# Side-chain replacements in a minibinder against a DUF6630 protein

The target was a DUF6630 domain-containing protein from Brachybacterium phenoliresistens, or possibly one domain of it. Its site was a largely acidic patch of loops beside a short stretch of helix.

Target sequence: MTTTSWTDLAQLLSDRPEVATSTALAAEDQAGYFDRNRQPLLDRGIDRADGVTTAIALVDALAETGELAYLDETADAETVAAALGALAPVRESGVDLSSVAELDVRLEPALGAANLLLTEAGLYVLILEEDVDEYPLVVVPTARVSEILEAAGRAGAGIRVPVAPN

Starting binder, 72 residues: SAEYRRIILKLEYARSMYEGKVERLAELRREREENPGGAKAAYVERKIEGTLKNIAIVKDDYARAVRELEAL

In silico complex, binder last:
């Protein structure tokens, strides 16, 4: 693990400099990060500085800038469509996810359906693996996906693509 | 048929989520028993309650998909 690898990933996921800055703090100074983010970390069940991970800091930083949707795997397709549609890249693209909202499926099949529509607009949804039950979701330009996955590999970050729908 | 396949996938997905949620619930209950009244106690109770709610949701999904299959 290196701070550079996590900083590279953060910069690929967000143009907002505070995302990379917050991520770097967690990588370099867990105690400093814990002290500055005590209550949100306690809300996650993290009550000691040595429980802070750089991955958690990245997810929280993206959520703070409105660039991440955080959903449970039991979320319905209407919730998925609304959450993805609120993310700036999707909102600015004008992609219409309403056909996804009509599906009678849960999170993962809904993500596959949404990704078909997003890729037509040059966008792609990624899952930042953090917890068994919870799905931190970001939407990025399709052209950047390979570089993001490579940077995630260097950092040791778990990033997954949605399963294609049948 | 495409409709049959769609319903079977819903059943399989609901079962997979159910099994994962039951396993998660067991982990959370174990955490509660091993660390009663600890700093994380409120967090663990919230996660247990949420997991139980999600189990009810996926059980209903499964039952509904069964009824759809029976109607074919």
């Amino acid at each position: 693990m290196t701070t550079t690898s996590w900083t590279d990933l953060a910069q690929l996921l967000s143009d907002r400099p505070e995302v990379a800055t917050s991520t770097a703090l967690a990588a370099e100074d867990q105690a400093g990060y814990f002290d500055r983010n005590r209550q949100p970390l306690l809300d996650r069940g993290i009550d000691r500085a040595d429980g802070v991970t750089t991955a958690i800091a990245l997810v929280d930083a993206l959520a703070e800038t409105g660039e991440l949707a955080y959903l449970d795997e039991t979320a319905d397709a209407e919730t998925v469509a609304a959450a993805l549609g609120a993310l700036a890249p999707v909102r600015e693209s004008g992609v219409d996810l309403s056909s996804v909202a009509e599906l009678d499926v849960r999170l993962e099949p809904a993500l596959g359906a949404a990704n078909l529509l997003l890729t037509e607009a040059g966008l792609y949804v990624l899952i930042l693996e953090e917890d068994v039950d919870e799905y931190p979701l970001v939407v990025v330009p399709t052209a950047r996906v390979s570089e993001i996955l490579e940077a995630a590999g260097r950092a040791g970050a778990g990033i997954r693509v949605p399963v294609a729908p049948n | 048929s495409a409709e049959y396949r769609r319903i079977i996938l819903k059943l399989e997905y609901a079962r997979s989520m159910y099994e994962g949620k039951v396993e998660r619930l067991a982990e959370l209950r174990r955490e509660r028993e091993e660390n009663p009244g600890g700093a994380k106690a409120a967090y663990v109770e919230r996660k247990i309650e949420g997991t139980l709610k999600n189990i009810a949701i996926v059980k209903d999904d499964y039952a509904r998909a069964v009824r759809e299959l029976e109607a074919l």

Binder helix 1 lay against target Glu73, Asp104, Arg106 and Asp133, while helix 2 ran from target Arg44 and Gly45 past Asp72 and Thr74 to Arg106. All structures and effects were computed by comparing predicted complexes, and none was measured. Each design was set against the best so far, the incumbent.

## 1. p.Glu31Leu/p.Lys40Arg

Binder Glu31 had no steady contact, while Lys40 hydrogen-bonded to the backbone of target Gly45 and lay against Gly45 and Asp47. The pair tightened predicted binding and was carried forward. Leu31 stayed clear of the target, Arg40 only grazed Gly45, and binder Arg24 gained a salt bridge to target Asp131. Neither replacement could be credited alone.

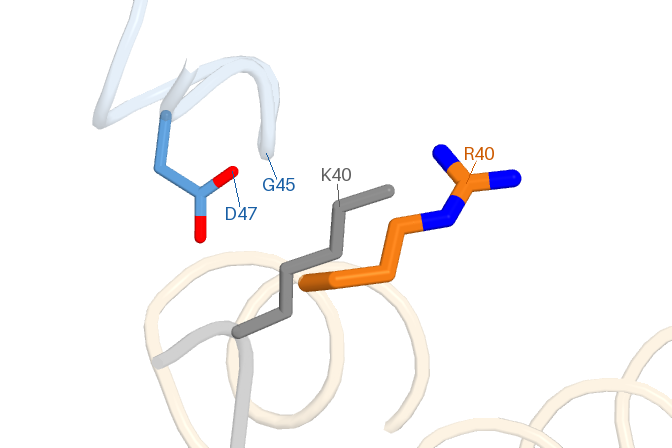
Binder p.Lys40Arg beside target Gly45 and Asp47, with the old side chain gray, the new one orange and target residues blue. The close-ups each come from a single predicted structure, whose polar contacts are dashed; a bond that most other predictions lack is treated as absent in the text.

## 2. p.Arg64Lys

Binder Arg64 sat near the like charge of target Arg106. With lysine there, binding was expected to persist about unchanged, so the incumbent stayed. Lys64 made no steady contact, and binder Arg24 lost its bridge to target Asp131. Any relief of repulsion apparently brought no net gain.

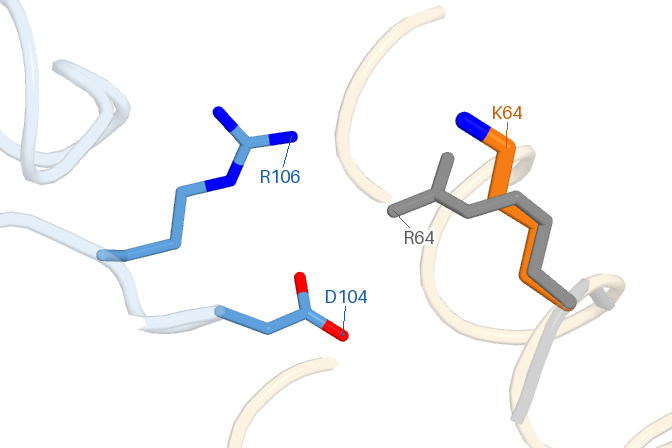
Binder p.Arg64Lys with target Asp104 and Arg106.

## 3. p.Tyr43His/p.Asp61Glu

Binder Tyr43 rested on target Arg44 and Gly45, and Asp61 formed a salt bridge with target Arg106. Predicted binding was severely impaired, and the pair was dropped. No reliable pose emerged, so a smaller, more polar ring and a longer acid both remained suspects.

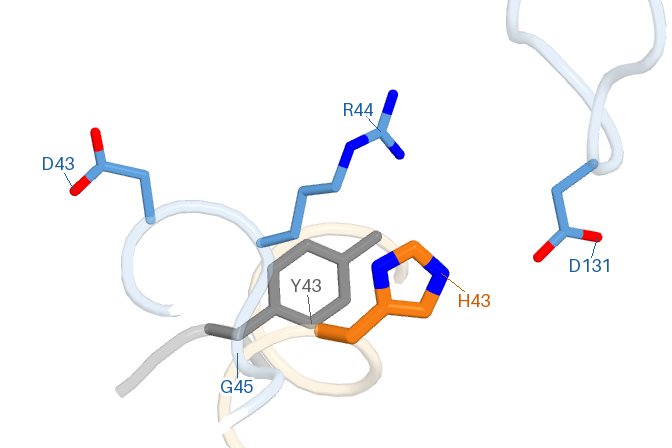
Binder p.Tyr43His with target Asp43, Arg44, Gly45 and Asp131.

## 4. p.Met17Ile/p.Lys47Ala

Binder Met17 touched target Glu73 and Arg106, and Lys47 paired with target Glu134. The design was modelled as level with the incumbent and was not kept. Ile17 touched only Glu73, and Ala47 made no steady contact. Binder Lys21 switched from target Glu73 to Asp72, Arg40 hydrogen-bonded to the Gly45 backbone, and Arg24 lost Asp131. Gains and losses may have cancelled.

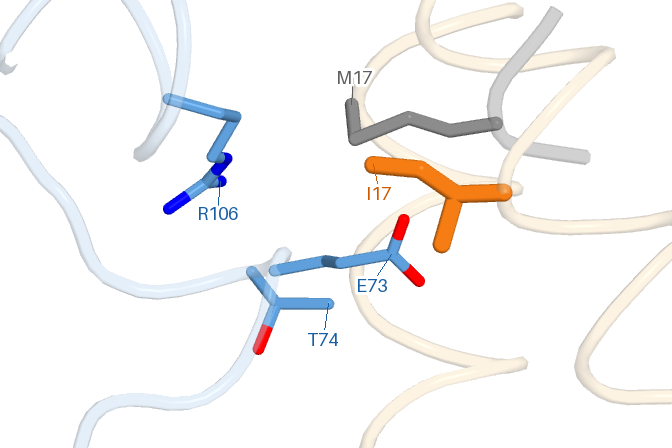
Binder p.Met17Ile with target Glu73, Thr74 and Arg106.

## 5. p.Tyr43Leu

Binder Tyr43 covered target Arg44 and Gly45. The leucine variant was a far weaker predicted binder and was discarded. Leu43 reached only Gly45, and binder Met17 lost target Arg106. A broad, flat ring probably suited this surface better than a branched aliphatic group, since glycine leaves its backbone open to close packing.

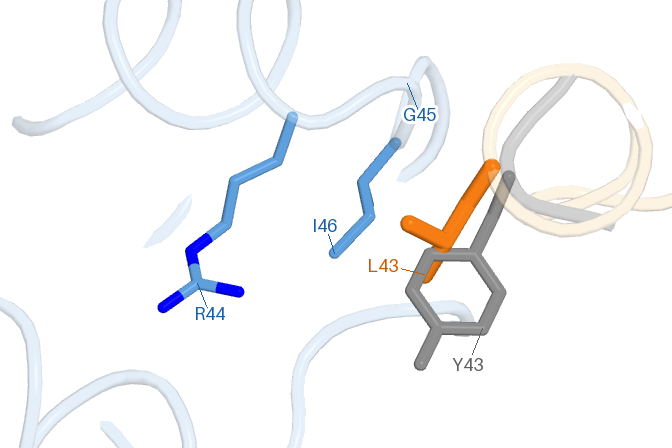
Binder p.Tyr43Leu with target Arg44, Gly45 and Ile46, the old binder superposed on the new pose.

## 6. p.Arg24Leu

Binder Arg24 bridged to target Asp131 and leaned on Val132. Leucine loosened modelled binding, and the incumbent stood. Leu24 lay against target Asp133 with no charge to offer it, which suggested that this acidic loop preferred a basic partner.

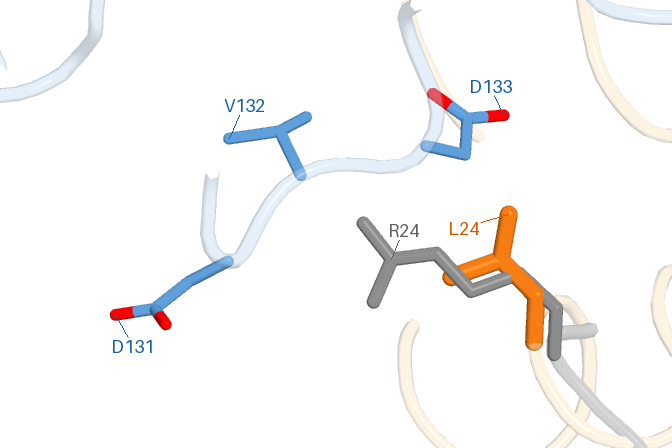
Binder p.Arg24Leu with target Asp131, Val132 and Asp133.

## 7. p.Met17Ile/p.Arg40Lys

Binder Met17 contacted target Glu73 and Arg106, while Arg40 skimmed Gly45. With both replaced, binding was predicted to strengthen, and this design became the incumbent. Ile17 packed against Glu73 and the restored Lys40 against Gly45. Binder Lys21 moved from target Glu73 to Asp72, Ile57 settled on Thr74, Lys47 traded its Glu134 bridge for packing on Asp133, and Arg24 lost Asp131. The helices may have seated better, though neither replacement was isolated.

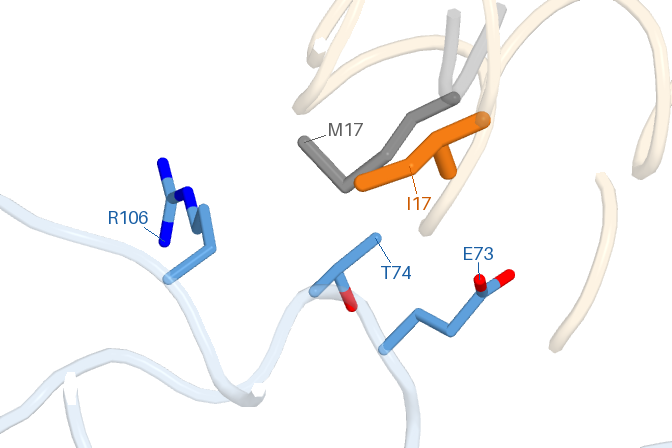
Binder p.Met17Ile with target Glu73, Thr74 and Arg106.

## 8. p.Arg64Lys

In the new incumbent, binder Arg64 still lay near target Arg106. Computed binding was essentially preserved with lysine, which was not adopted. Lys64 again found no steady partner, implying that the nearby like charges cost little.

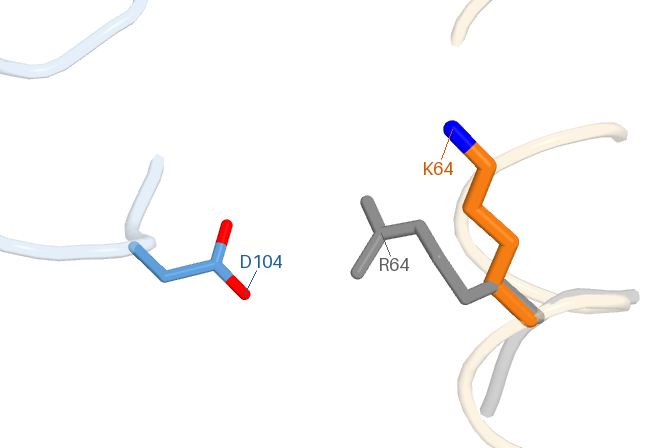
Binder p.Arg64Lys with target Asp104.

## 9. p.Ile17His/p.Tyr43Phe

Binder Ile17 lay on target Glu73, and Tyr43 on Arg44 and Gly45. The prediction put this design behind the incumbent, which stayed. Phe43 kept both contacts and His17 added a hydrogen bond to Glu73. Binder Lys21 left target Asp72 for Glu73 and Asp133, and Lys47 came off Asp133. That rearrangement or the missing tyrosine hydroxyl could have been responsible.

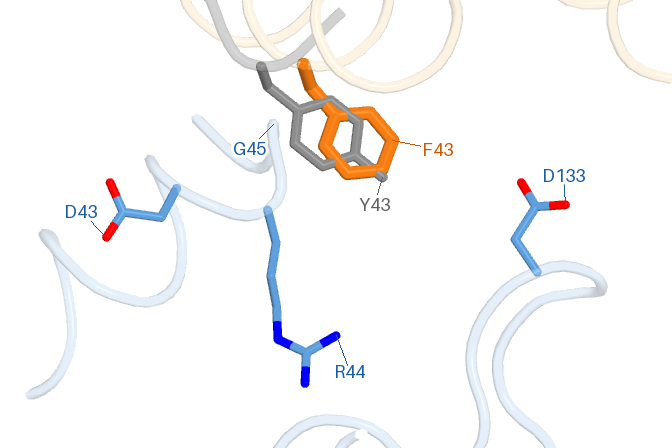
Binder p.Tyr43Phe with target Asp43, Arg44, Gly45 and Asp133.

## 10. p.Asn54Tyr/p.Ile57Ser

Binder Asn54 hydrogen-bonded to target Asp72 and Thr74, and Ile57 packed against Thr74. The variant was a much weaker binder in the model and was set aside. Tyr54 lay on target Glu73 and Arg106, and Ser57 hydrogen-bonded to Arg106. Binder Lys10 lost target Asp104, and Tyr13 lost its contacts with Arg106 and the Glu108 backbone. New bridges from binder Lys21 and Arg24 apparently could not offset the disrupted fit around target Thr74.

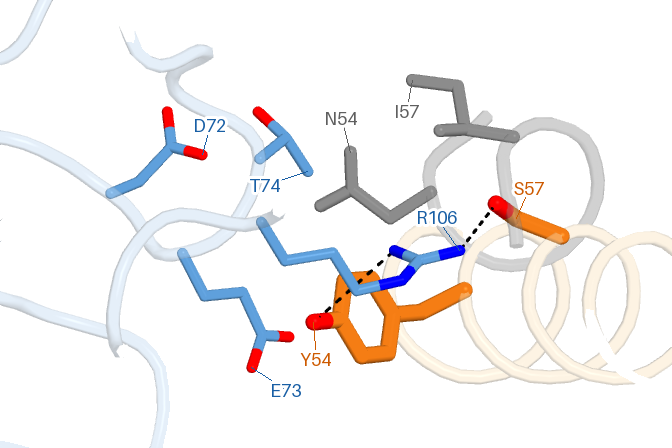
Binder p.Asn54Tyr/p.Ile57Ser with target Asp72, Glu73, Thr74 and Arg106.

## 11. p.Lys40Phe/p.Ile57Phe

Binder Lys40 rested on target Gly45, and Ile57 on Thr74. Two phenylalanines sharply loosened predicted binding and were not retained. The complex could not be placed with confidence; either ring may have been too bulky.

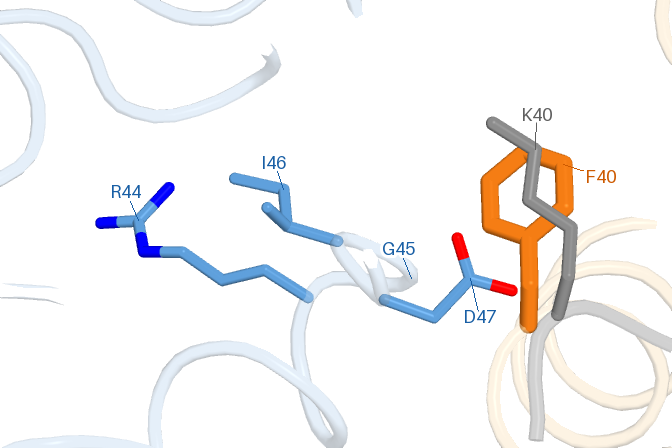
Binder p.Lys40Phe with target Arg44, Gly45, Ile46 and Asp47, overlaid on the earlier design's pose.

## 12. p.Asp61Thr

Binder Asp61 paired with target Arg106. With threonine, binding was expected to weaken greatly, so aspartate stayed. No dependable pose was found. As threonine is uncharged, this single replacement pointed to the salt bridge as an anchor.

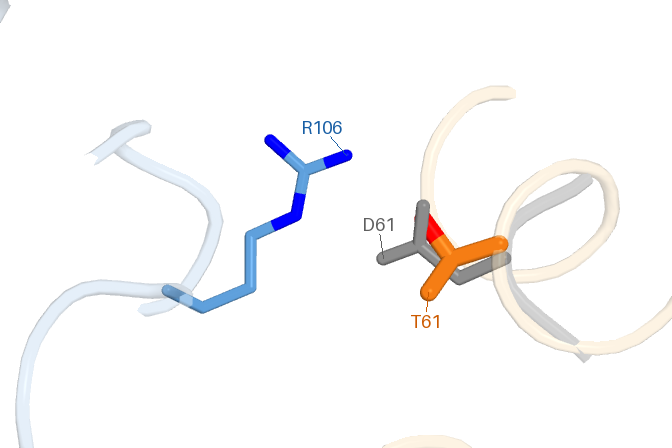
Binder p.Asp61Thr with target Arg106, overlaid on the earlier design's pose.

## 13. p.Tyr13Ser

Binder Tyr13 lay across target Arg106, Glu108 and Pro109 and hydrogen-bonded to the Glu108 backbone. Predicted binding improved with serine, giving a new incumbent. Ser13 made no steady contact, so the contacts did not explain the gain. Perhaps the ring had hindered the seating of its neighbours.

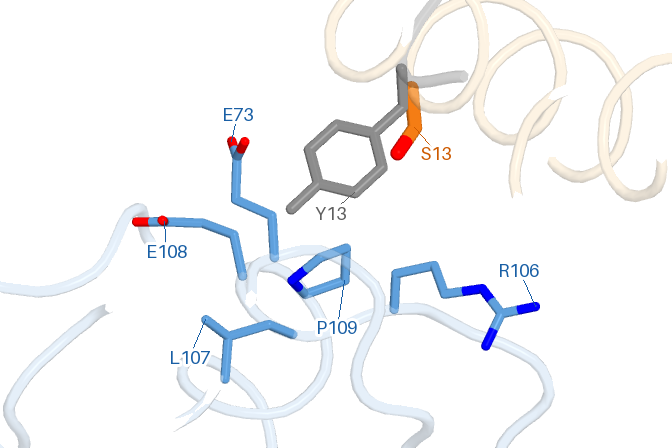
Binder p.Tyr13Ser with target Glu73, Arg106, Leu107, Glu108 and Pro109.

## 14. p.Arg5Tyr/p.Arg64Lys

Binder Arg5 had no steady partner, and Arg64 remained close to target Arg106. The design came out about level with the incumbent in the prediction and was not taken forward. Neither new side chain engaged the target, consistent with both positions being peripheral.

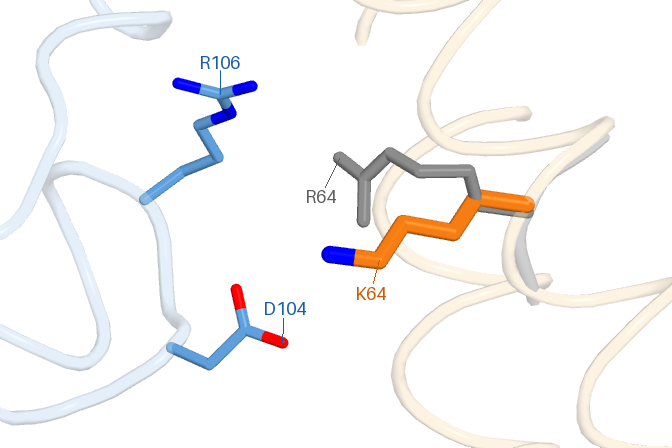
Binder p.Arg64Lys with target Asp104 and Arg106.

## 15. p.Ile17Val/p.Lys21Asp

Binder Ile17 touched target Glu73, and Lys21 bridged to Asp72. The variant was a far weaker predicted binder, had no trustworthy pose and was dropped. Reversing a charge beside acidic loops was the likelier cause, although the shorter valine could have contributed.

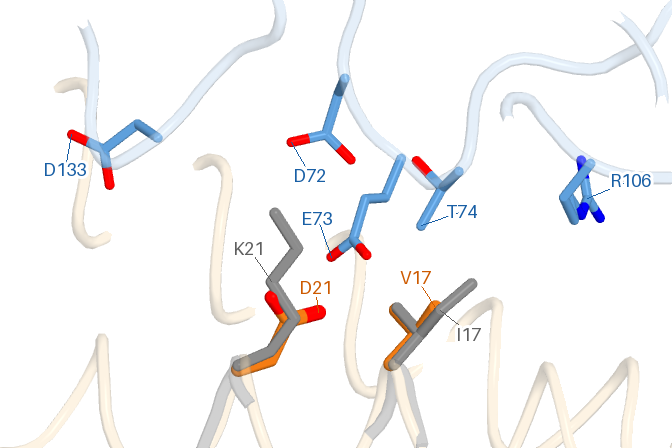
Binder p.Ile17Val/p.Lys21Asp with target Asp72, Glu73, Thr74, Arg106 and Asp133, overlaid on the earlier design's pose.

## 16. p.Lys10His

Binder Lys10 formed a salt bridge with target Asp104. Histidine greatly loosened modelled binding, and lysine stayed. The pose became uncertain, plausibly because a shorter, mostly neutral side chain could not sustain the bridge.

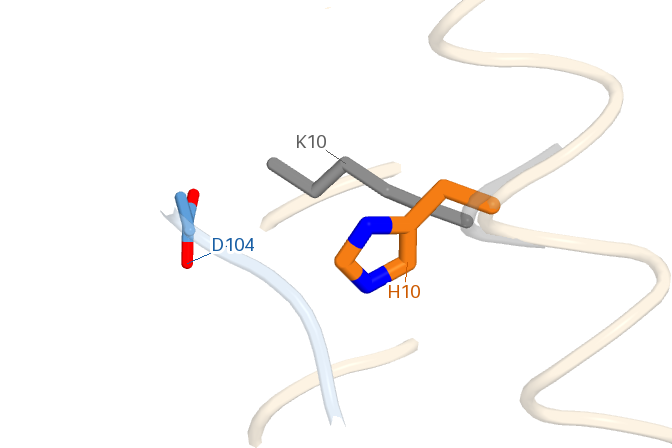
Binder p.Lys10His with target Asp104, overlaid on the earlier design's pose.

## What the target wanted

Design 13 was the best overall, differing from the start by p.Tyr13Ser/p.Met17Ile/p.Glu31Leu. Its predicted binding was far better than the starting binder's, with a confidently modelled interface.

Final sequence: SAEYRRIILKLESARSIYEGKVERLAELRRLREENPGGAKAAYVERKIEGTLKNIAIVKDDYARAVRELEAL

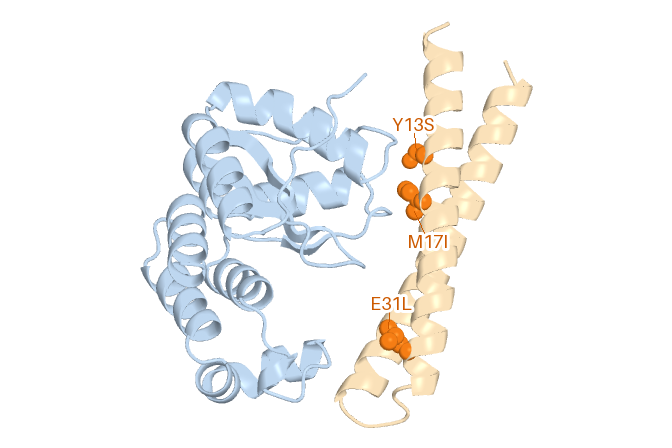
The final complex, with the target pale blue, the binder pale orange and side chains differing from the start as orange spheres.

The predictions favored matched charges: binder Lys10 against target Asp104, Asp61 against Arg106, Arg24 against the loop bearing Asp133 and, on less direct evidence, Lys21 against Asp72. They also favored binder Tyr43 over target Arg44 and Gly45, and a small serine at binder position 13.

Binder Ile17 on target Glu73, Lys40 on Gly45, the hydrogen-bonding Asn54 at Asp72 and Thr74, and Ile57 on Thr74 supported the modelled interface, though these positions were only changed in pairs. Binder position 64 accepted either arginine or lysine.

The predictions argued against removing the charge at binder positions 10, 24 or 61, or replacing the ring at 43 with leucine. Paired replacements also warned against an acid at 21 and bulky aromatics at 40, 54 or 57.